The target is methylated-DNA--protein-cysteine methyltransferase, a repair protein that removes alkyl groups from damaged guanine in DNA. The site lies along its N-terminal strands and the neighboring helices, and offers backbone groups, nonpolar side chains and several charges.

Target sequence: MFAEMNSPIGKIRIYACDKGIIRICIGQTPPLKISYAPSSSRAKTLLEGALKELSEYFAGERCEFTVPVNPQGTDFELKVWNAVKRIPYGETRTYKDIAAEIGSPRAFRAVGNALSRNPVPILIPCHRVVRSNGKLGGYTAGIKVKKYLLELEEKYKEKCKKRGTR

The starting design is a 68-residue minibinder: SEWERLRRRLEELERRHPDQMTVRFEPVRWGGGRRAMVVPIIYFEPEDSVRAAASELADRVVAAYAAQ

Predicted structure:
Amino acid sequence: MFAEMNSPIGKIRIYACDKGIIRICIGQTPPLKISYAPSSSRAKTLLEGALKELSEYFAGERCEFTVPVNPQGTDFELKVWNAVKRIPYGETRTYKDIAAEIGSPRAFRAVGNALSRNPVPILIPCHRVVRSNGKLGGYTAGIKVKKYLLELEEKYKEKCKKRGTR
Amino acid sequence: SEWERLRRRLEELERRHPDQMTVRFEPVRWGGGRRAMVVPIIYFEPEDSVRAAASELADRVVAAYAAQ
């Protein structure tokens, strides 16, 4: 099952199964063939939680997501996405930082490919990964969206430090 | 008002397709909390027949609300 909502970054479409959020599509992201689990009260509850947390995030009221994600990918992709999930709100890392963290320090091009395949953007915060020269790099939903998310987080990062980790 | 008229059209679409979609209207804040909005949140079954119409009405509700 999936849900749609409008947001400051465009239309967001969110897919869930009983184990967590499996995909988020932002704006004019090309249609993907998505295999769904059957609808369930568990999947609906997870969607409701994700939509609430995203609404709070866009309001600058939420710094960390608690809703579970259940992305599918290769072992390498899962390592990359897990490392990206550990980047704190309002901080950035480089592609090389991620490659080093996952034990493959020369694999920064492969890290970039894994990030372009991130099925659950925002909840897996690939927008926080930038190039070592300070430039943003690419983003599947477009550079304007990436810039918006980074600017939102920069505006509220001091509020997050005062409250501790949420 | 125009957003209320569009809201009712979206609710009518829900009534016609109770097995395909459910809609809620959620008060939210955008622009880092400075901008109050009312946003349709639409839950879909895996049937795609109503999605395009519901999604377009939701865009129009948000646009009309923002313009008031």

Every structure and every effect on binding described here is computed by a structure prediction model, not measured. Each mutant is built on the current lead, which at first is the starting design.

The first mutation is V28A, in the binder's first strand, where Val28 only grazes the target's Ser55. Predicted binding is essentially unchanged, and the mutation is not kept. Ala28 makes no lasting contact, while nearby gains and losses may cancel: the binder's Trp30, for example, trades the target's Asn6 for Phe58.

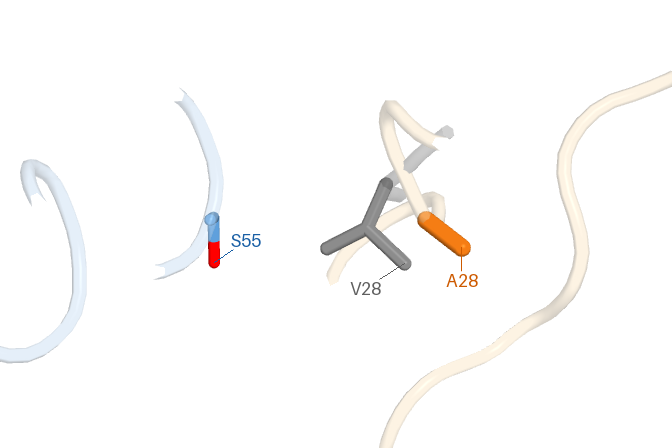
V28A beside the target's Ser55, with the old side chain in gray, the new one in orange and target residues in blue. In every panel, a dashed line is a polar contact in that particular model; the text follows the consensus of the predictions, so the two can differ.

Next door, R29Y replaces an arginine that forms a salt bridge with the target's Glu61. This is predicted to weaken binding. The model cannot place the mutant reliably, so its contacts are unknown, but losing the charge pair is a plausible cause.

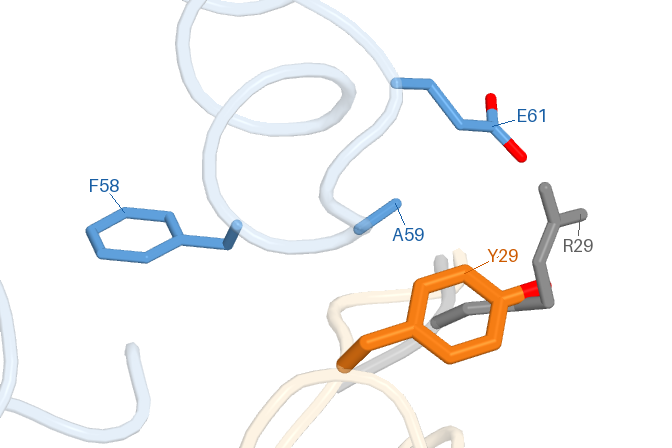
R29Y with the target's Phe58, Ala59 and Glu61.

G32W+R34E changes a loop glycine whose backbone hydrogen-bonds to the target's Tyr156, and a second-strand arginine close to the like charge of the target's Lys155. The pair is predicted to be neutral, so the current lead stays. Trp32 keeps the backbone bond and rests against Lys155 and Tyr156, while Glu34 finds no steady partner. Adding surface and removing a possible repulsion look helpful, and the contacts do not explain the lack of gain.

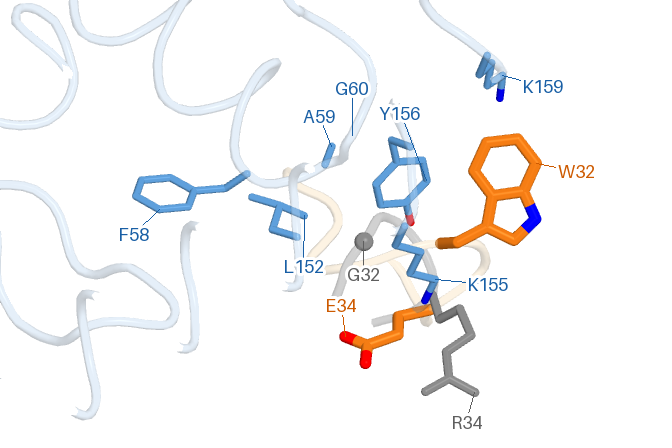
G32W+R34E near target residues including Leu152, Lys155 and Tyr156.

I41T+I42L alters the binder's third strand. Ile41 sits against the target's Leu51, and Ile42 pairs backbone to backbone with the target's Glu4. The mutant is expected to be a weaker binder, and its placement is uncertain. Threonine brings a hydroxyl to a nonpolar contact, and leucine favors strands less than isoleucine does, so either could be responsible.

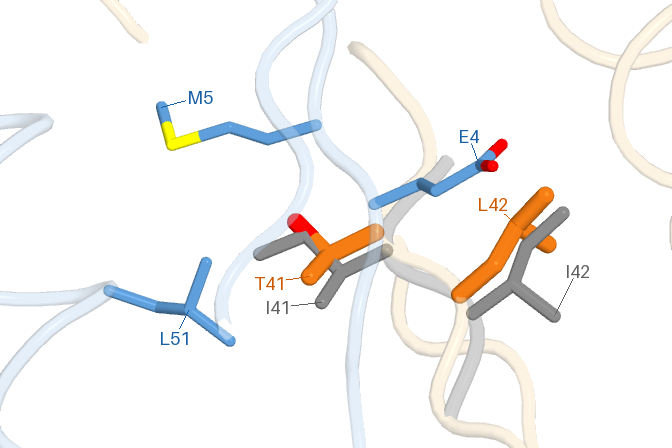
I41T+I42L with the target's Glu4, Met5 and Leu51.

In W30F+A58S, the first-strand tryptophan being replaced lies across the target's Asn6, Ser7 and Pro8, while the alanine, in the second helix, brushes Asn6 and Lys11. Predicted binding is reduced, and no dependable arrangement emerges. A smaller ring may cover the target's loop less well, though the serine's effect cannot be separated out.

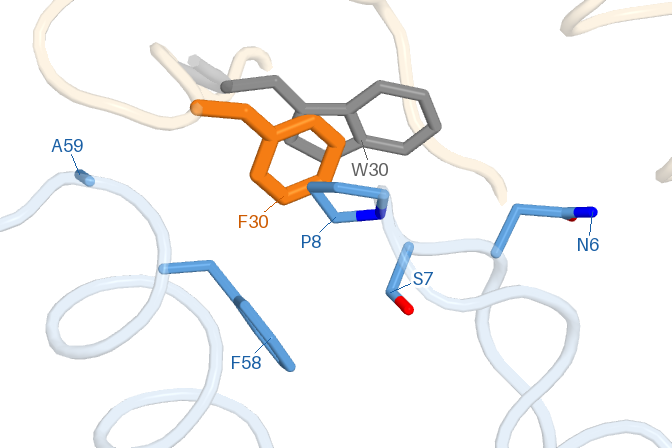
W30F with the target's Asn6, Ser7, Pro8, Phe58 and Ala59.

G32I returns to the loop glycine that bonds to the target's Tyr156. It is predicted to strengthen binding greatly, and this mutant becomes the current lead. Ile32 nestles against the target's Tyr148, Glu151 and Leu152, and the backbone of the binder's Gly31 gains hydrogen bonds to the target's Phe58, Lys155 and Tyr156. The branched nonpolar side chain probably anchors the loop where its backbone can bond well.

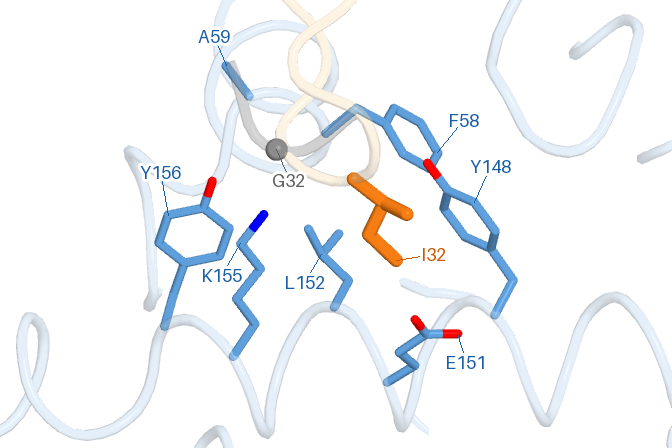
G32I among target residues including Tyr148, Glu151, Leu152 and Tyr156.

I32G+A52R takes that isoleucine away from Tyr148, Glu151 and Leu152, and changes a second-helix alanine that has no steady target contact. Predicted binding is improved, making this the current lead. Gly32 recovers its bond to Tyr156, and Arg52 has no lasting partner on the target. Yet the binder shifts: its Met37 and Val39 backbones now bond to the target's Asn6, and its Pro40 meets the target's Leu51.

In this arrangement the third strand is offset by one residue from the start. The binder's Ile41 and Tyr43 pair with the target's Glu4 and Phe2, and Ile42 faces the target helix carrying Leu47 and Leu51. Since A52R is the only difference from the starting design, the gain over that design belongs to it. Its effect appears indirect, and the contacts do not reveal how it arises.

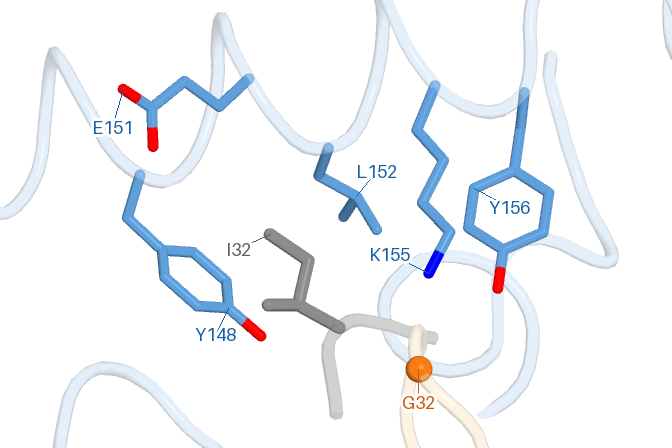
I32G with the target's Tyr148, Glu151, Leu152, Lys155 and Tyr156.

V28A+R51E trims the valine near the target's Ser55 and reverses a charge in the second helix, where Arg51 leans on the target's Phe2, close to its Arg13. The mutant is far less likely to bind, by the model, which finds no convincing placement for it. Glutamate might seem a better neighbor for Arg13, but arginine's contact with the Phe2 ring may matter more. V28A looked neutral on the starting design, which casts suspicion on R51E without isolating it.

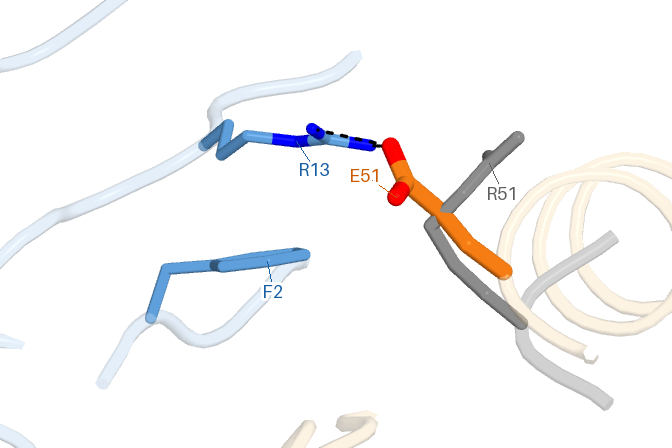
R51E with the target's Phe2 and Arg13.

P40G removes the loop proline that touches the target's Leu51. Predicted binding is about the same, and the proline stays. Gly40 only skims the target, but the binder's Val38 and Ile42 gain contacts with the target's Met5 and Lys44, respectively, which may compensate.

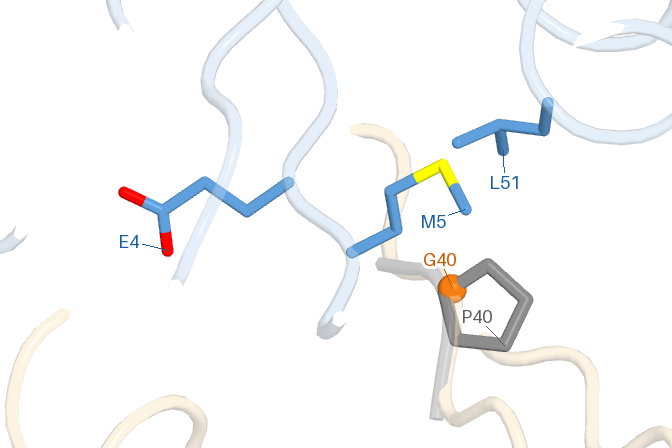
P40G with the target's Glu4, Met5 and Leu51.

R29Y+Y43E changes two strands. Arg29 now only grazes the target's Ala59, whereas Tyr43 pairs with the backbone of the target's Phe2 and lies against Phe2 and Glu4. The combination is predicted to be strongly deleterious, and the modelled complex is unreliable. Swapping an aromatic ring for a negative charge beside Glu4 is a likely cost, although R29Y was also unfavorable earlier.

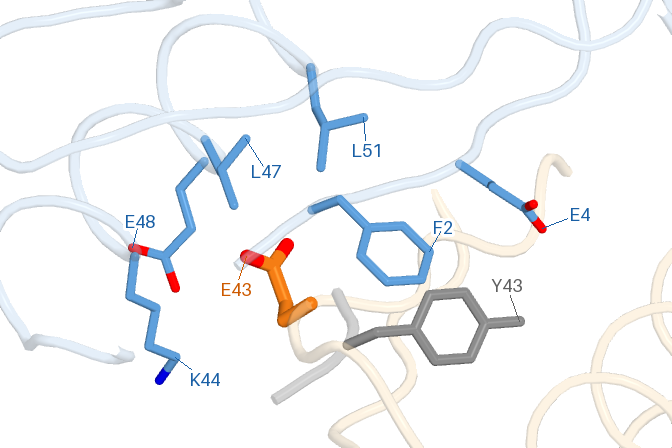
Y43E, overlaid on the earlier design's pose, with the target's Phe2, Glu4, Lys44, Leu47, Glu48 and Leu51.

G31H adds a side chain to the loop glycine that shares a backbone hydrogen bond with the target's Phe58. The mutation is predicted to be neutral and is not carried forward. His31 hydrogen-bonds to the target's Tyr148 and also contacts Leu152 and Tyr156. These contacts may simply make up for the lost backbone bond.

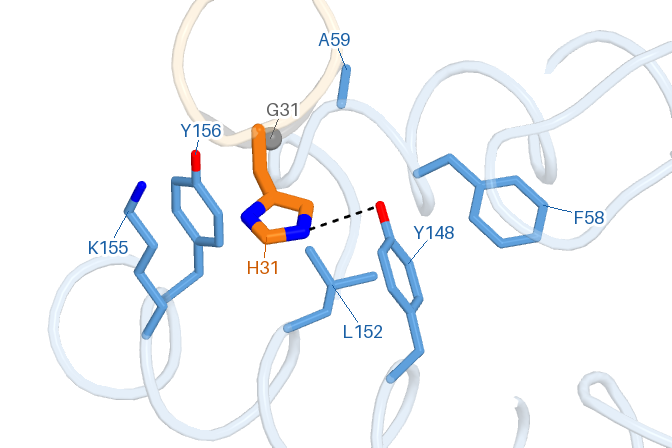
G31H among target residues including Phe58, Tyr148, Leu152 and Tyr156.

I41V shortens the third-strand residue paired with the target's Glu4. Predicted binding is unchanged, and so is the current lead. Val41 makes the same backbone bond, suggesting that either of these strand-favoring, beta-branched residues can do the job.

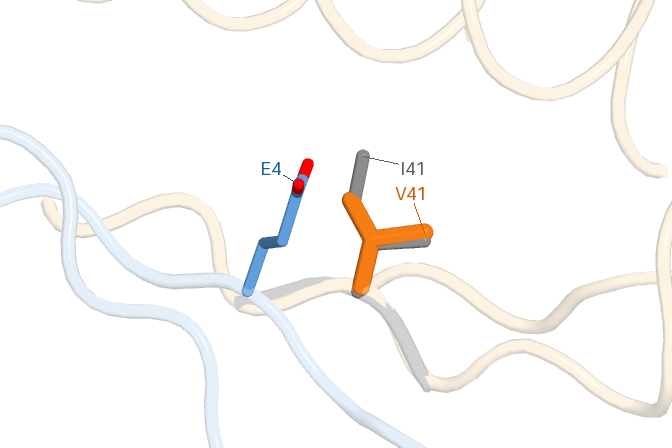
I41V beside the target's Glu4.

I42Q+S55F replaces the isoleucine tucked against the target's Met1, Leu47, Glu48 and Leu51, along with the binder's second-helix Ser55, which hydrogen-bonds to the target's Lys11. This is expected to be a much weaker binder. Gln42 makes only glancing contacts, and Phe55 lies against Lys11 without the hydrogen bonds. Both losses could contribute, and a new bond from the binder's Tyr43 to the target's Glu4 does not rescue the mutant.

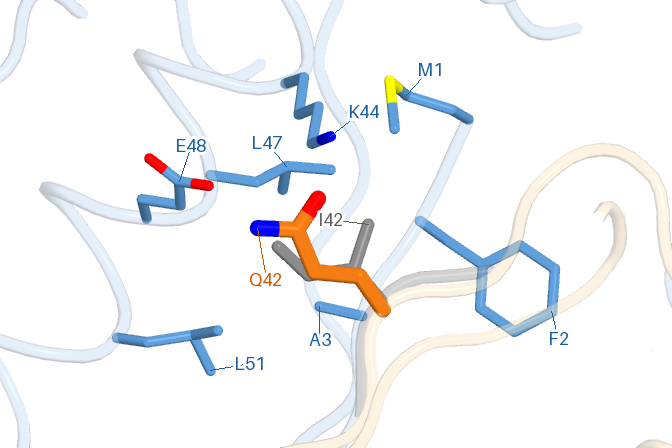
I42Q among target residues including Met1, Leu47, Glu48 and Leu51.

I42W changes that same isoleucine alone, on its patch of Met1, Leu47, Glu48 and Leu51. It is predicted to weaken binding sharply. Trp42 still reaches the target's Met1, Glu48 and Leu51, and exchanges Leu47 for Ala3. The contacts alone do not explain so large a drop, but the bulky ring may fit poorly beside the paired strands.

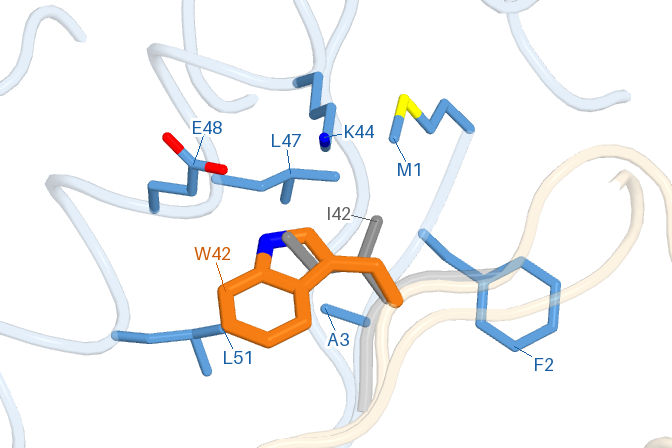
I42W among target residues including Met1, Ala3, Leu47, Glu48 and Leu51.

I42P+Y43F alters both Ile42 and the neighboring tyrosine that covers the target's Phe2 and Glu4. Predicted binding is greatly reduced. The binder shifts and Pro42 makes only faint contact, while Phe43 preserves the tyrosine's interactions. Proline is the likelier culprit, since it suits strands poorly and has less reach, but it is not tested alone.

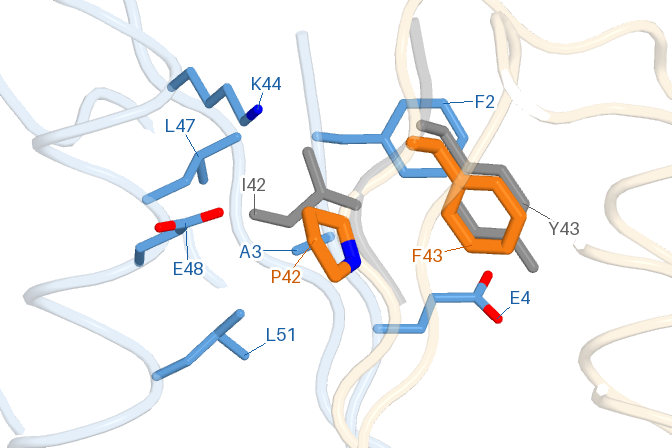
I42P+Y43F with target residues including Phe2, Glu4, Glu48 and Leu51.

G31Q+P46D changes two loops, at the glycine bonded to the target's Phe58 and a proline resting on the target's Phe2. By the model, this mutant is much less likely to bind. Gln31 keeps its backbone bond and adds bonds to the target's Tyr148 and Tyr156, but Asp46 hardly reaches Phe2. The binder shifts, gaining a salt bridge from its Arg24 to the target's Glu48 while losing the backbone bonds to Asn6 and the contact between Pro40 and Leu51. The losses seem to outweigh the new polar contacts, though neither mutation can be singled out.

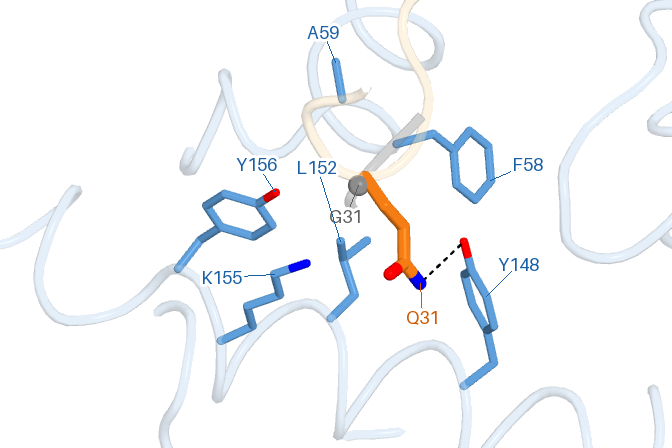
G31Q among target residues including Phe58, Tyr148 and Tyr156.

The best design overall is the one produced by I32G+A52R. It differs from the start only by A52R, is expected to be a far stronger binder, and has a confidently modelled interface.

Final sequence: SEWERLRRRLEELERRHPDQMTVRFEPVRWGGGRRAMVVPIIYFEPEDSVRRAASELADRVVAAYAAQ

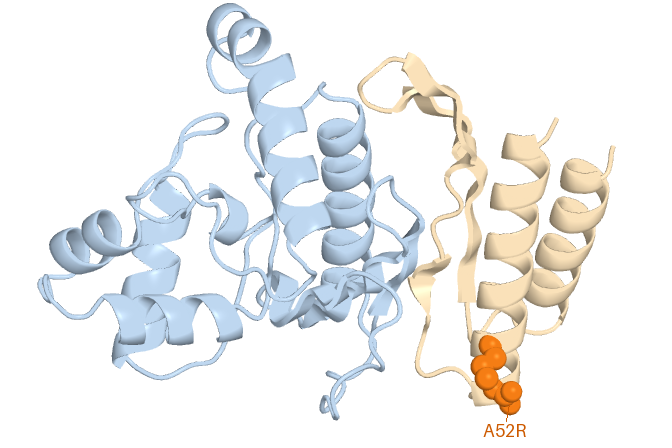
The final complex, with the target in pale blue, the binder in pale orange and the A52R side chain as orange spheres.

For this target, the predictions favor a binder strand that pairs with the backbone of the target's Phe2 and Glu4. On that strand, position 41 accepts isoleucine or valine, position 42 does best with isoleucine against the target's Leu47 and Leu51, and position 43 appears to suit an aromatic ring. The binder's Pro46 and Arg51 add cover for Phe2, its small polar Ser55 and acidic Asp59 engage the target's Lys11, and its large Trp30 lies over the target's Ser7, Pro8 and Phe58. Arginine is favored at binder position 52 despite making no steady contact. Isoleucine at 32 also helps the starting design, though it is untested alongside Arg52.

The predictions argue against tryptophan at binder position 42. With less certainty, because the mutations come in pairs, they also disfavor glutamine or proline there, acidic residues at 43, 46 and 51 around the target's Phe2, a smaller ring at 30 and a bulky one at 55. Extra contacts from the loop at 31 and 32 do not reliably improve predicted binding, so they are a poor reason to disturb the paired strand and the packing around it.